The starting design was a nanobody set against the helical face of a bacterial DUF86 domain-containing protein.

Target sequence: MSIRHDRDLLEDIISSIEKIESYCEELNYSEFLNDSKTQDAIIRNKEIIGEAVSRVSIELKDNHPEIPWNNIKGTRNRLIHDYSGVNLDILWNIVKDDLPDLYLKITKIK

Starting nanobody: EVQLVESGGGVVQPGGSLRLSCVASRITDIIAMAAWYRQTPGNQRDWLATIYLRGFRRYADSVKGRFTVSRDNAKNTVYLQMNSLRPEDTALYYCRDRVTDYWGQGTLVTVSS

Predicted structure:
């Protein structure tokens, strides 16, 4: 029961990362900064990832310490807390560095 | 050591078809976000298509409807099916894994009568 539920959550994480990466296909940093529609879509999918991560069982998280579960949750607060807008440098780094790394690690979970 | 190997290039007449393959050299190295590019002499590499692990696909407008990307995870292989080929499709075609940033060495496609 809990193992099957975790699998659904992992699939949600994978799917949301793939959506984010597809939105940023062909974008350089300058184009990203000027594309508020894509920025909003990324933020929404990042929130979906964070919610799914929060619901993954403690058992699965303990079995996969290579995955930065707490860090994934924490970056949401920094992203939202800066000024009245989104810190676009942080968002870009999440897309370019953090999400590909997470994706590789999540897809290796049996 | 070599991470990605393209194959399937060759000479074909206009209107013809080719299927390119991209395989990871180690069986345990899955190609997570496989992308295809092409390059003509003196130009930058142009992105063509990307396929993700769960099968979501994206295409450049220049090839949409003519090229299809697919994958066989059991064989750790990604394919680019190229139909209705035109002389302007003549190029060196590269496979890339966007997660690891590994590239293949390229396979040449020549479209001529």
């Amino acid at each position: 029961m809990s193992i099957r539920h975790d699998r659904d959550l992992l699939e949600d994480i994978i799917s949301s990362i793939e959506k984010i990466e597809s939105y940023c296909e062909e974008l350089n940093y300058s184009e990203f900064l000027n594309d508020s529609k894509t920025q909003d879509a990324i933020i929404r999918n990042k929130e979906i990832i964070g919610e799914a991560v929060s619901r993954v069982s403690i058992e699965l998280k303990d079995n996969h310490p290579e995955i930065p579960w707490n860090n994934i949750k924490g970056t949401r607060n920094r992203l939202i807390h800066d000024y009245s807008g989104v810190n676009l440098d942080i968002l870009w780094n999440i897309v370019k560095d953090d999400l590909p790394d997470l994706y590789l690690k999540i897809t290796k979970i049996k | 050591e070599v991470q990605l190997v393209e194959s399937g290039g060759g000479v074909v007449q206009p209107g013809g078809s080719l299927r390119l393959s991209c395989v990871a050299s180690r069986i345990t190295d899955i190609i997570a976000m496989a992308a295809w590019y092409r390059q003509t002499p003196g130009n930058q590499r142009d992105w063509l298509a990307t396929i993700y692990l769960r099968g979501f696909r994206r295409y450049a407008d220049s090839v949409k409807g003519r090229f299809t990307v697919s994958r066989d995870n059991a064989k750790n292989t990604v394919y680019l099916q190229m139909n209705s080929l035109r002389p302007e499709d003549t190029a060196l075609y590269y496979c890339r894994d966007r997660v690891t940033d590994y590239w293949g060495q390229g396979t040449l496609v020549t479209v001529s009568s």

Residues are numbered sequentially along each chain, not by an antibody scheme. All structures and outcomes here were predicted by a model, and none has been checked by experiment.

The nanobody's CDR2 lay along the target helix carrying E18, E21 and S22. Its W47, T50 and Y52 hydrogen-bonded to the target's E25, in the loop just beyond, while R98 in CDR3 formed salt bridges with E21 and E25. On a second target helix, Y103 met the binder's A32, M33 and L53, and L104 met its V99. Each step made one or more replacements in the template, meaning the best design up to that point.

## Step 1: R54T

Basically, R54T pushed predicted binding sharply upward. In CDR2, the arginine had reached across the target's I14 to a salt bridge with E11, while its backbone hydrogen-bonded to E18. Threonine gave up I14 and E11, kept the backbone bond and added a side-chain hydrogen bond to E18. A short hydroxyl group beside that glutamate apparently served better than a long, flexible reach to a more distant charge. This variant became the template.

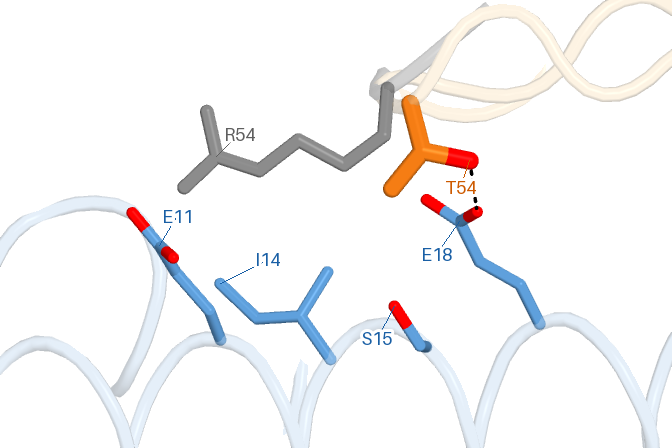
R54T near target E11, I14, S15 and E18, with the old side chain in gray, the new one in orange and target residues in blue. Each close-up shows one of several predicted models, with close polar atoms joined by dashes; the description keeps to bonds found in a majority of the models.

## Step 2: T50V

Summary for T50V: a predicted setback. Valine is close to threonine in shape but lacks its hydroxyl, so this CDR2 position lost its hydrogen bond to the target's E25 and only grazed it. The binder's Y52 also switched its hydrogen bond from E25 to E21, and F56 slipped off the target's S22. The hydroxyl probably helped hold the loop against E25, and T50 stayed.

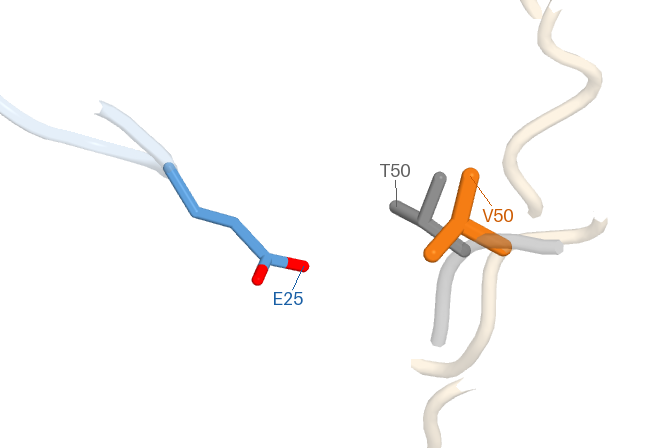
T50V beside the target's E25.

## Step 3: T50D/Y52F/T54V/V99Y

Scored the T50D/Y52F/T54V/V99Y variant; predicted verdict strongly detrimental. The model could not place it on the target with confidence. The three CDR2 replacements removed hydroxyls that had bonded to the target's E25 or E18, and D50 would bring a negative charge close to E25. In CDR3, tyrosine added bulk where valine had rested against the target's Y103 and L104. Any of these could have contributed, and none was kept.

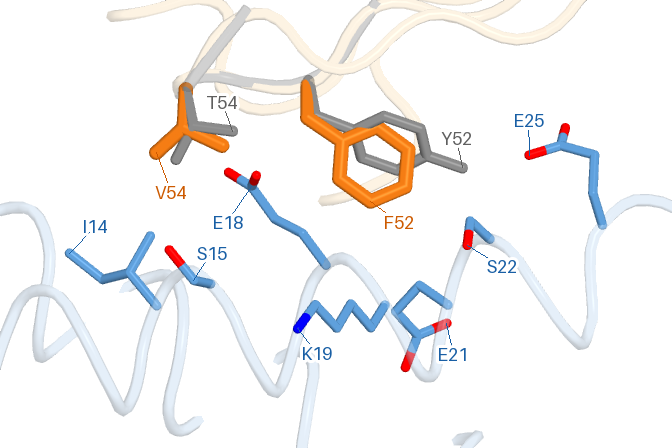
Y52F and T54V, laid onto the template's pose, near target E18, E21, S22 and E25.

## Step 4: Y52E

Basically, Y52E drove predicted binding steeply downward. The template's tyrosine, in CDR2, lay against the target's E18 and S22 and donated a hydrogen bond to E25. With glutamate there was no reliable docking. It offers neither the ring nor the donor, and it would add negative charge among the target's glutamates. The template stood.

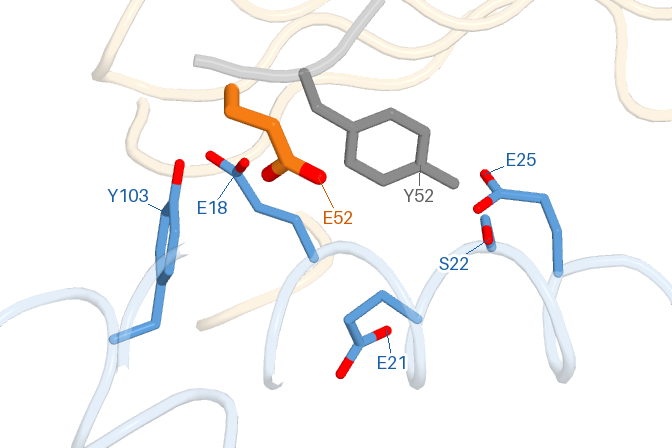
Y52E among target E18, E21, S22, E25 and Y103.

## Step 5: Y52K

Summary for Y52K: a major predicted setback. Lysine might seem a natural partner for the target's E18, E21 and E25, yet this variant also lacked a dependable binding position. With both charges faring badly, the likelier explanation is the loss of tyrosine itself, whose flat ring covered the helix while holding a hydroxyl within reach of E25. Y52 was retained.

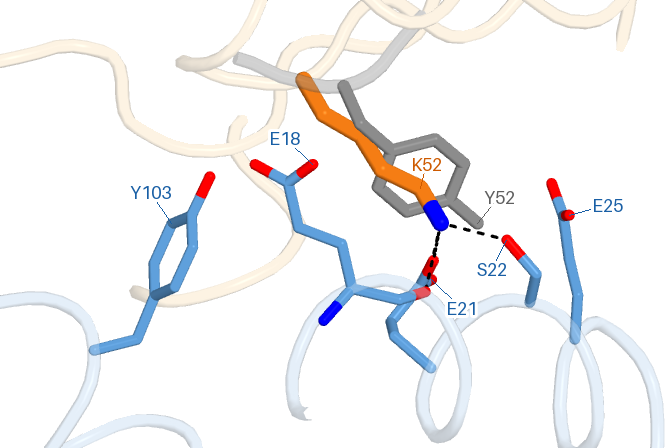
Y52K among target E18, E21, S22, E25 and Y103.

## Step 6: T54E/F56D/R58Y/R98A

Scored the T54E/F56D/R58Y/R98A variant; predicted verdict heavily detrimental. No trustworthy complex emerged. In the template, T54 had bonded to the target's E18, F56 and R58 had leaned on S22, and R98 had paired with E21 and E25. Adding two acids and removing two arginines plausibly made the binder a poor match for this acidic face, though the blame cannot be divided among them. The set was dropped.

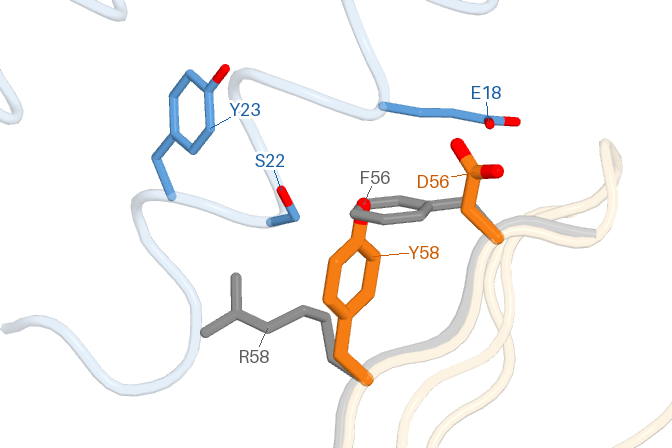
R58Y and F56D, laid onto the template's pose, near target E18, S22 and Y23.

## Step 7: R98Y

Basically, R98Y sent predicted binding a long way down. This replacement removed the CDR3 charge that had formed salt bridges with the target's E21 and E25, and the model no longer settled on a docking. Tyrosine can donate a hydrogen bond, but it cannot balance a carboxylate's charge, which suggests that this position needed a positive side chain. The template was unchanged.

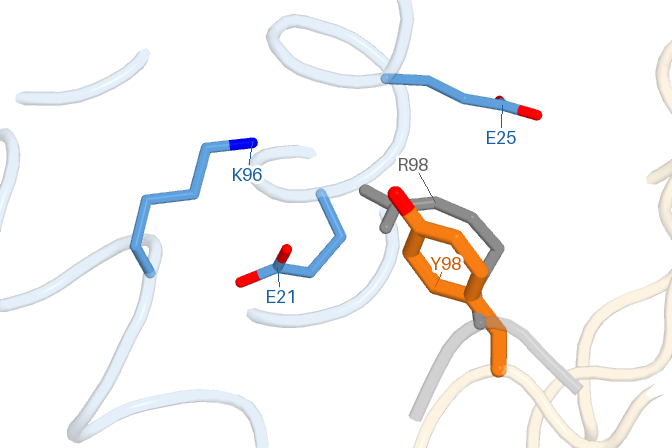
R98Y near target E21, E25 and K96.

## Step 8: Y52D

Summary for Y52D: a severe predicted setback. Aspartate left the binder's placement uncertain, as glutamate and lysine had. It is too short to reproduce tyrosine's span from the target's E18 and S22 to E25, and its charge matches that of the surrounding glutamates. The result again pointed to a need for the ring and its hydroxyl, so Y52 remained.

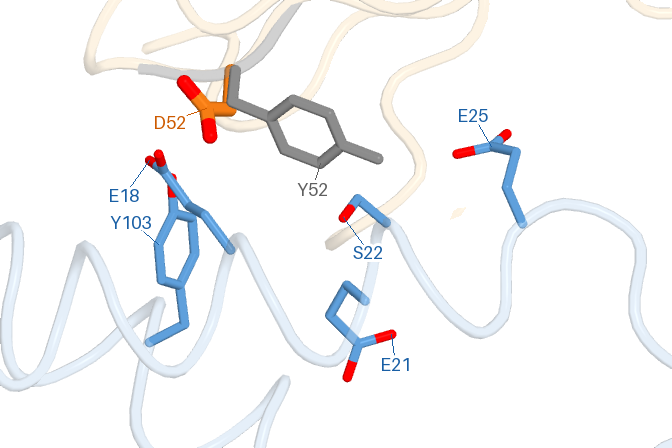
Y52D, laid onto the template's pose, among target E18, E21, S22, E25 and Y103.

## Step 9: A32F/M33F/Y52H/T100V

Scored the A32F/M33F/Y52H/T100V variant; predicted verdict very detrimental. Its position on the target was unresolved. Two phenylalanines in CDR1 may have crowded the target's Y103, which A32 and M33 had both touched, and the shorter histidine may have missed Y52's bond to E25. The binder's T100, in CDR3, had only brushed the target's L104. No single cause could be picked out, and nothing was carried forward.

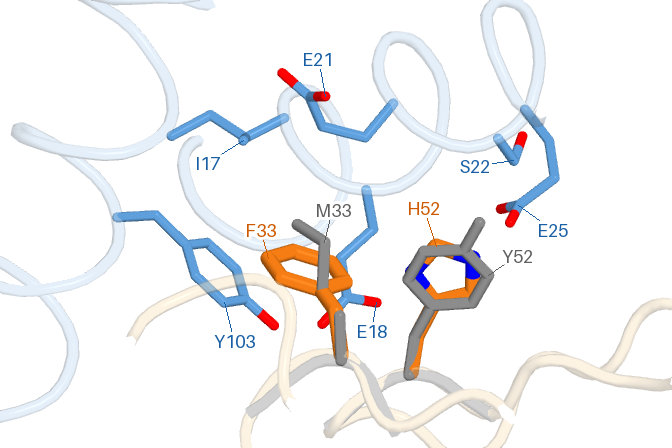
Y52H and M33F, laid onto the template's pose, near target E18, E21, S22, E25 and Y103.

## Step 10: A32L

Basically, A32L moved predicted binding upward. In CDR1, alanine had touched the target's Y103, whereas the longer leucine reached L104. Extra nonpolar surface against this hydrophobic patch is a reasonable explanation. The gain came even though the framework's Y37 lost a hydrogen bond to the target's E26 and the binder's F56 eased away from S22. L32 joined the template.

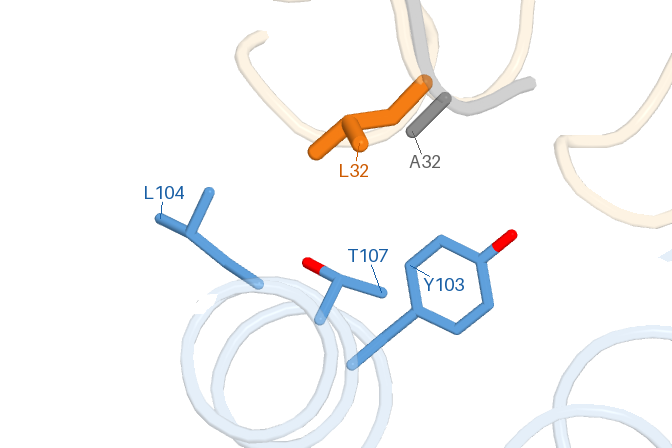
A32L near target Y103, L104 and T107.

## Step 11: R58H

Summary for R58H: a neutral change in the prediction. The CDR2 arginine had rested on the target's S22 and hydrogen-bonded to its backbone. Histidine lost that bond but lay against both S22 and E25, and the backbone of the binder's L53 picked up a bond to the target's Y103. These changes may have roughly cancelled. With no clear gain, R58 stayed.

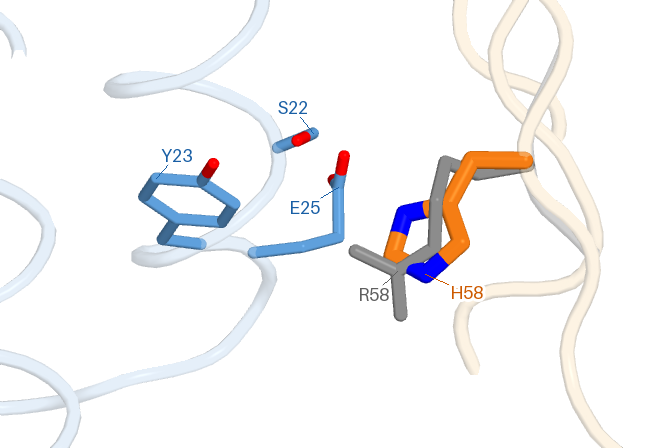
R58H near target S22, Y23 and E25.

## Step 12: F56Y

Scored the F56Y variant; predicted verdict inconsequential. By now this CDR2 phenylalanine only skimmed the target's E18 and S22, and tyrosine did the same. The added hydroxyl found no steady partner on the target, which probably explains why so little changed. The replacement was not adopted.

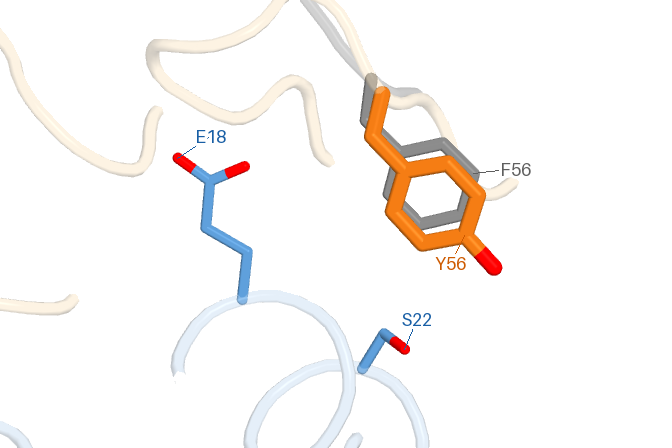
F56Y beside target E18 and S22.

## Step 13: F56L

Basically, F56L raised predicted binding. Where the aromatic ring had made only glancing contact, leucine settled against the target's E18. The binder's Y52 also gained a hydrogen bond to the backbone of the target's S22. A smaller, branched side chain seems to have fitted the helix surface better than either ring, perhaps letting CDR2 sit more snugly. L56 entered the template.

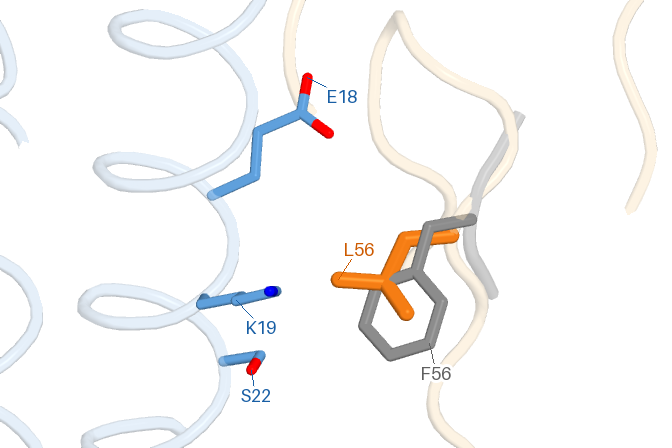
F56L near target E18, K19 and S22.

## Step 14: L32M/Y52F/L53D/R98W

Summary for L32M/Y52F/L53D/R98W: a large predicted setback. The model found no convincing way to dock it. Y52F removed the hydroxyl that bonded to the target's E25, and R98W removed the salt bridges to E21 and E25. L53D put an acid at a position whose backbone bonded to E18, while L32M altered a side chain nestled against Y103, L104 and T107. Earlier steps make positions 52 and 98 likely suspects, but this one could not separate them. All four were discarded.

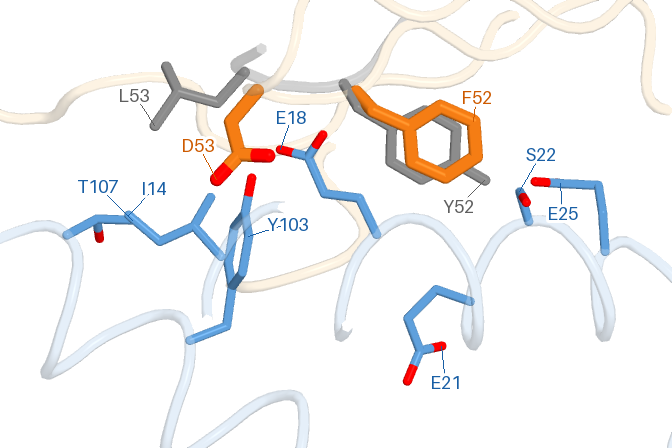
Y52F and L53D, laid onto the template's pose, near target E18, E21, S22, E25, Y103 and T107.

## Step 15: V99A

Scored the V99A variant; predicted verdict about even. In CDR3, valine had touched the target's Y103 and L104, and alanine kept only Y103. The lost contact evidently mattered little, possibly because the binder's L32 already covered part of that patch. The template kept its valine at this step.

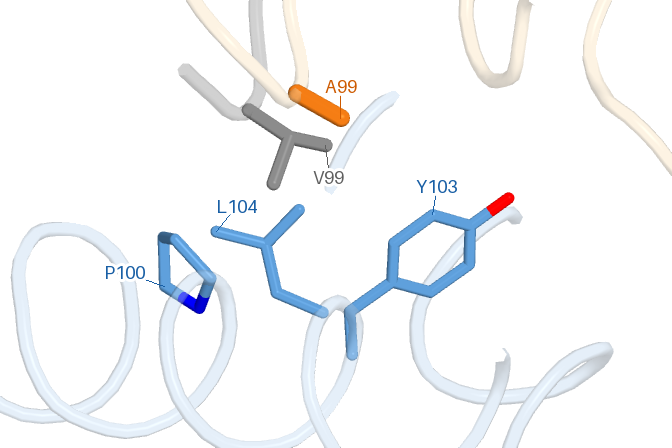
V99A near target P100, Y103 and L104.

## Step 16: R57K/R98K/V99A/T100R

Basically, R57K/R98K/V99A/T100R lifted predicted binding. In CDR3, K98 kept the salt bridge to the target's E25 but not the one to E21, A99 touched Y103, and R100 just grazed L104. Position 57, in CDR2, had no lasting target contact before or after. Elsewhere, the binder's L56 gained contact with the target's K19, and L53 left T107.

These contacts do not clearly explain the gain. V99A alone had been neutral, and the other replacements were never tried singly. Lysine at 98 was at least compatible with the interface, consistent with a need for positive charge there. All four went into the template.

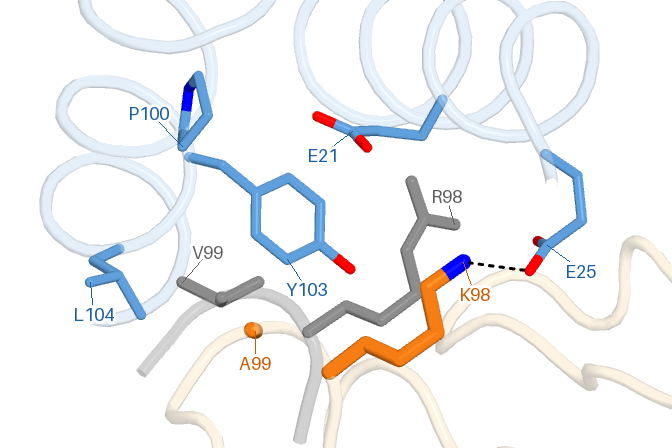
V99A and R98K near target E21, E25, P100, Y103 and L104.

## Step 17: L32A

Summary for L32A: a predicted setback. Leucine had spanned the target's Y103 and T107, while the restored alanine reached only Y103. Around it, the binder's L53 regained T107 and a backbone bond to Y103, A99 shifted from Y103 to L104, and L56 lost K19. That rearrangement apparently could not make up for the missing hydrophobic bulk. The result agreed with step 10, and L32 stayed.

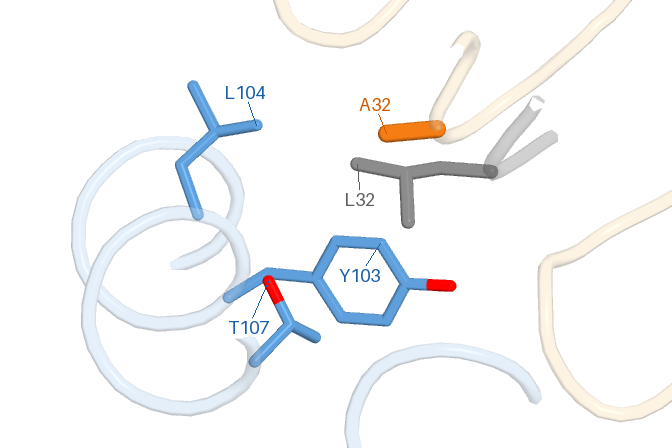
L32A near target Y103, L104 and T107.

## Step 18: L32G/T50L/T54P/L56I

Scored the L32G/T50L/T54P/L56I variant; predicted verdict sharply detrimental. It had no well-defined place on the target. Glycine removed the side chain facing the target's Y103 and T107, and leucine at 50 removed a hydroxyl bonded to E25. Proline at 54 has neither a hydroxyl nor a backbone NH to offer E18, and isoleucine reshaped the contact with E18 and K19. Their individual effects are unknown, and the template stood.

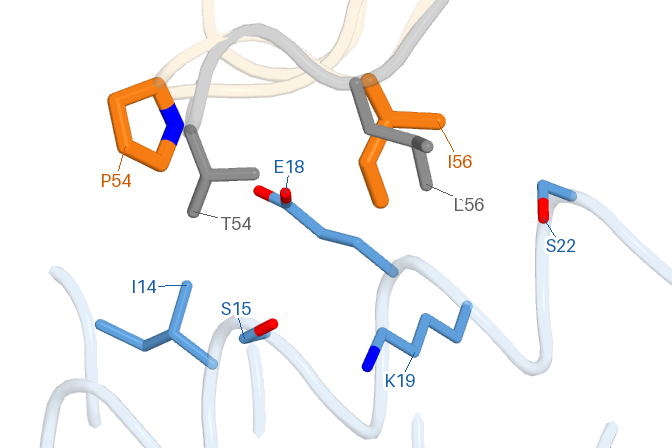
L56I and T54P, laid onto the template's pose, near target I14, S15, E18, K19 and S22.

## What this target wants

The best design overall came from step 16 and carried A32L/R54T/F56L/R57K/R98K/V99A/T100R. It was predicted to bind far better than the start, with a confidently modelled interface.

Final nanobody: EVQLVESGGGVVQPGGSLRLSCVASRITDIILMAAWYRQTPGNQRDWLATIYLTGLKRYADSVKGRFTVSRDNAKNTVYLQMNSLRPEDTALYYCRDKARDYWGQGTLVTVSS

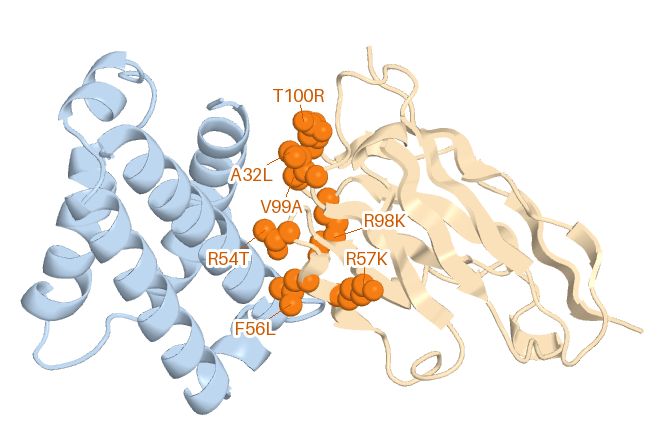
The final complex, with the target in pale blue, the binder in pale orange and side chains that differ from the start as orange spheres.

The predictions favor a binder that surrounds the target's E25 with hydrogen-bond donors and a positive charge. Here that meant threonine at 50, tyrosine at 52 and lysine or arginine at 98, alongside the framework's W47, which was never varied. Along the same acidic stretch, they favor a short hydroxyl side chain at binder position 54 to bond with the target's E18, and leucine over an aromatic ring at 56.

On the second helix, the predictions favor leucine over alanine at binder position 32, covering the patch around the target's Y103 next to the binder's M33. Positions 58 and 99 looked more forgiving, accepting histidine and alanine respectively.

The changes to avoid, by these predictions, are removing the hydroxyl at 50, replacing Y52 with a charged residue of either sign, and giving up the positive charge at 98. Adding acids opposite the target's glutamates also looked unfavorable, although those variants always lost useful contacts at the same time.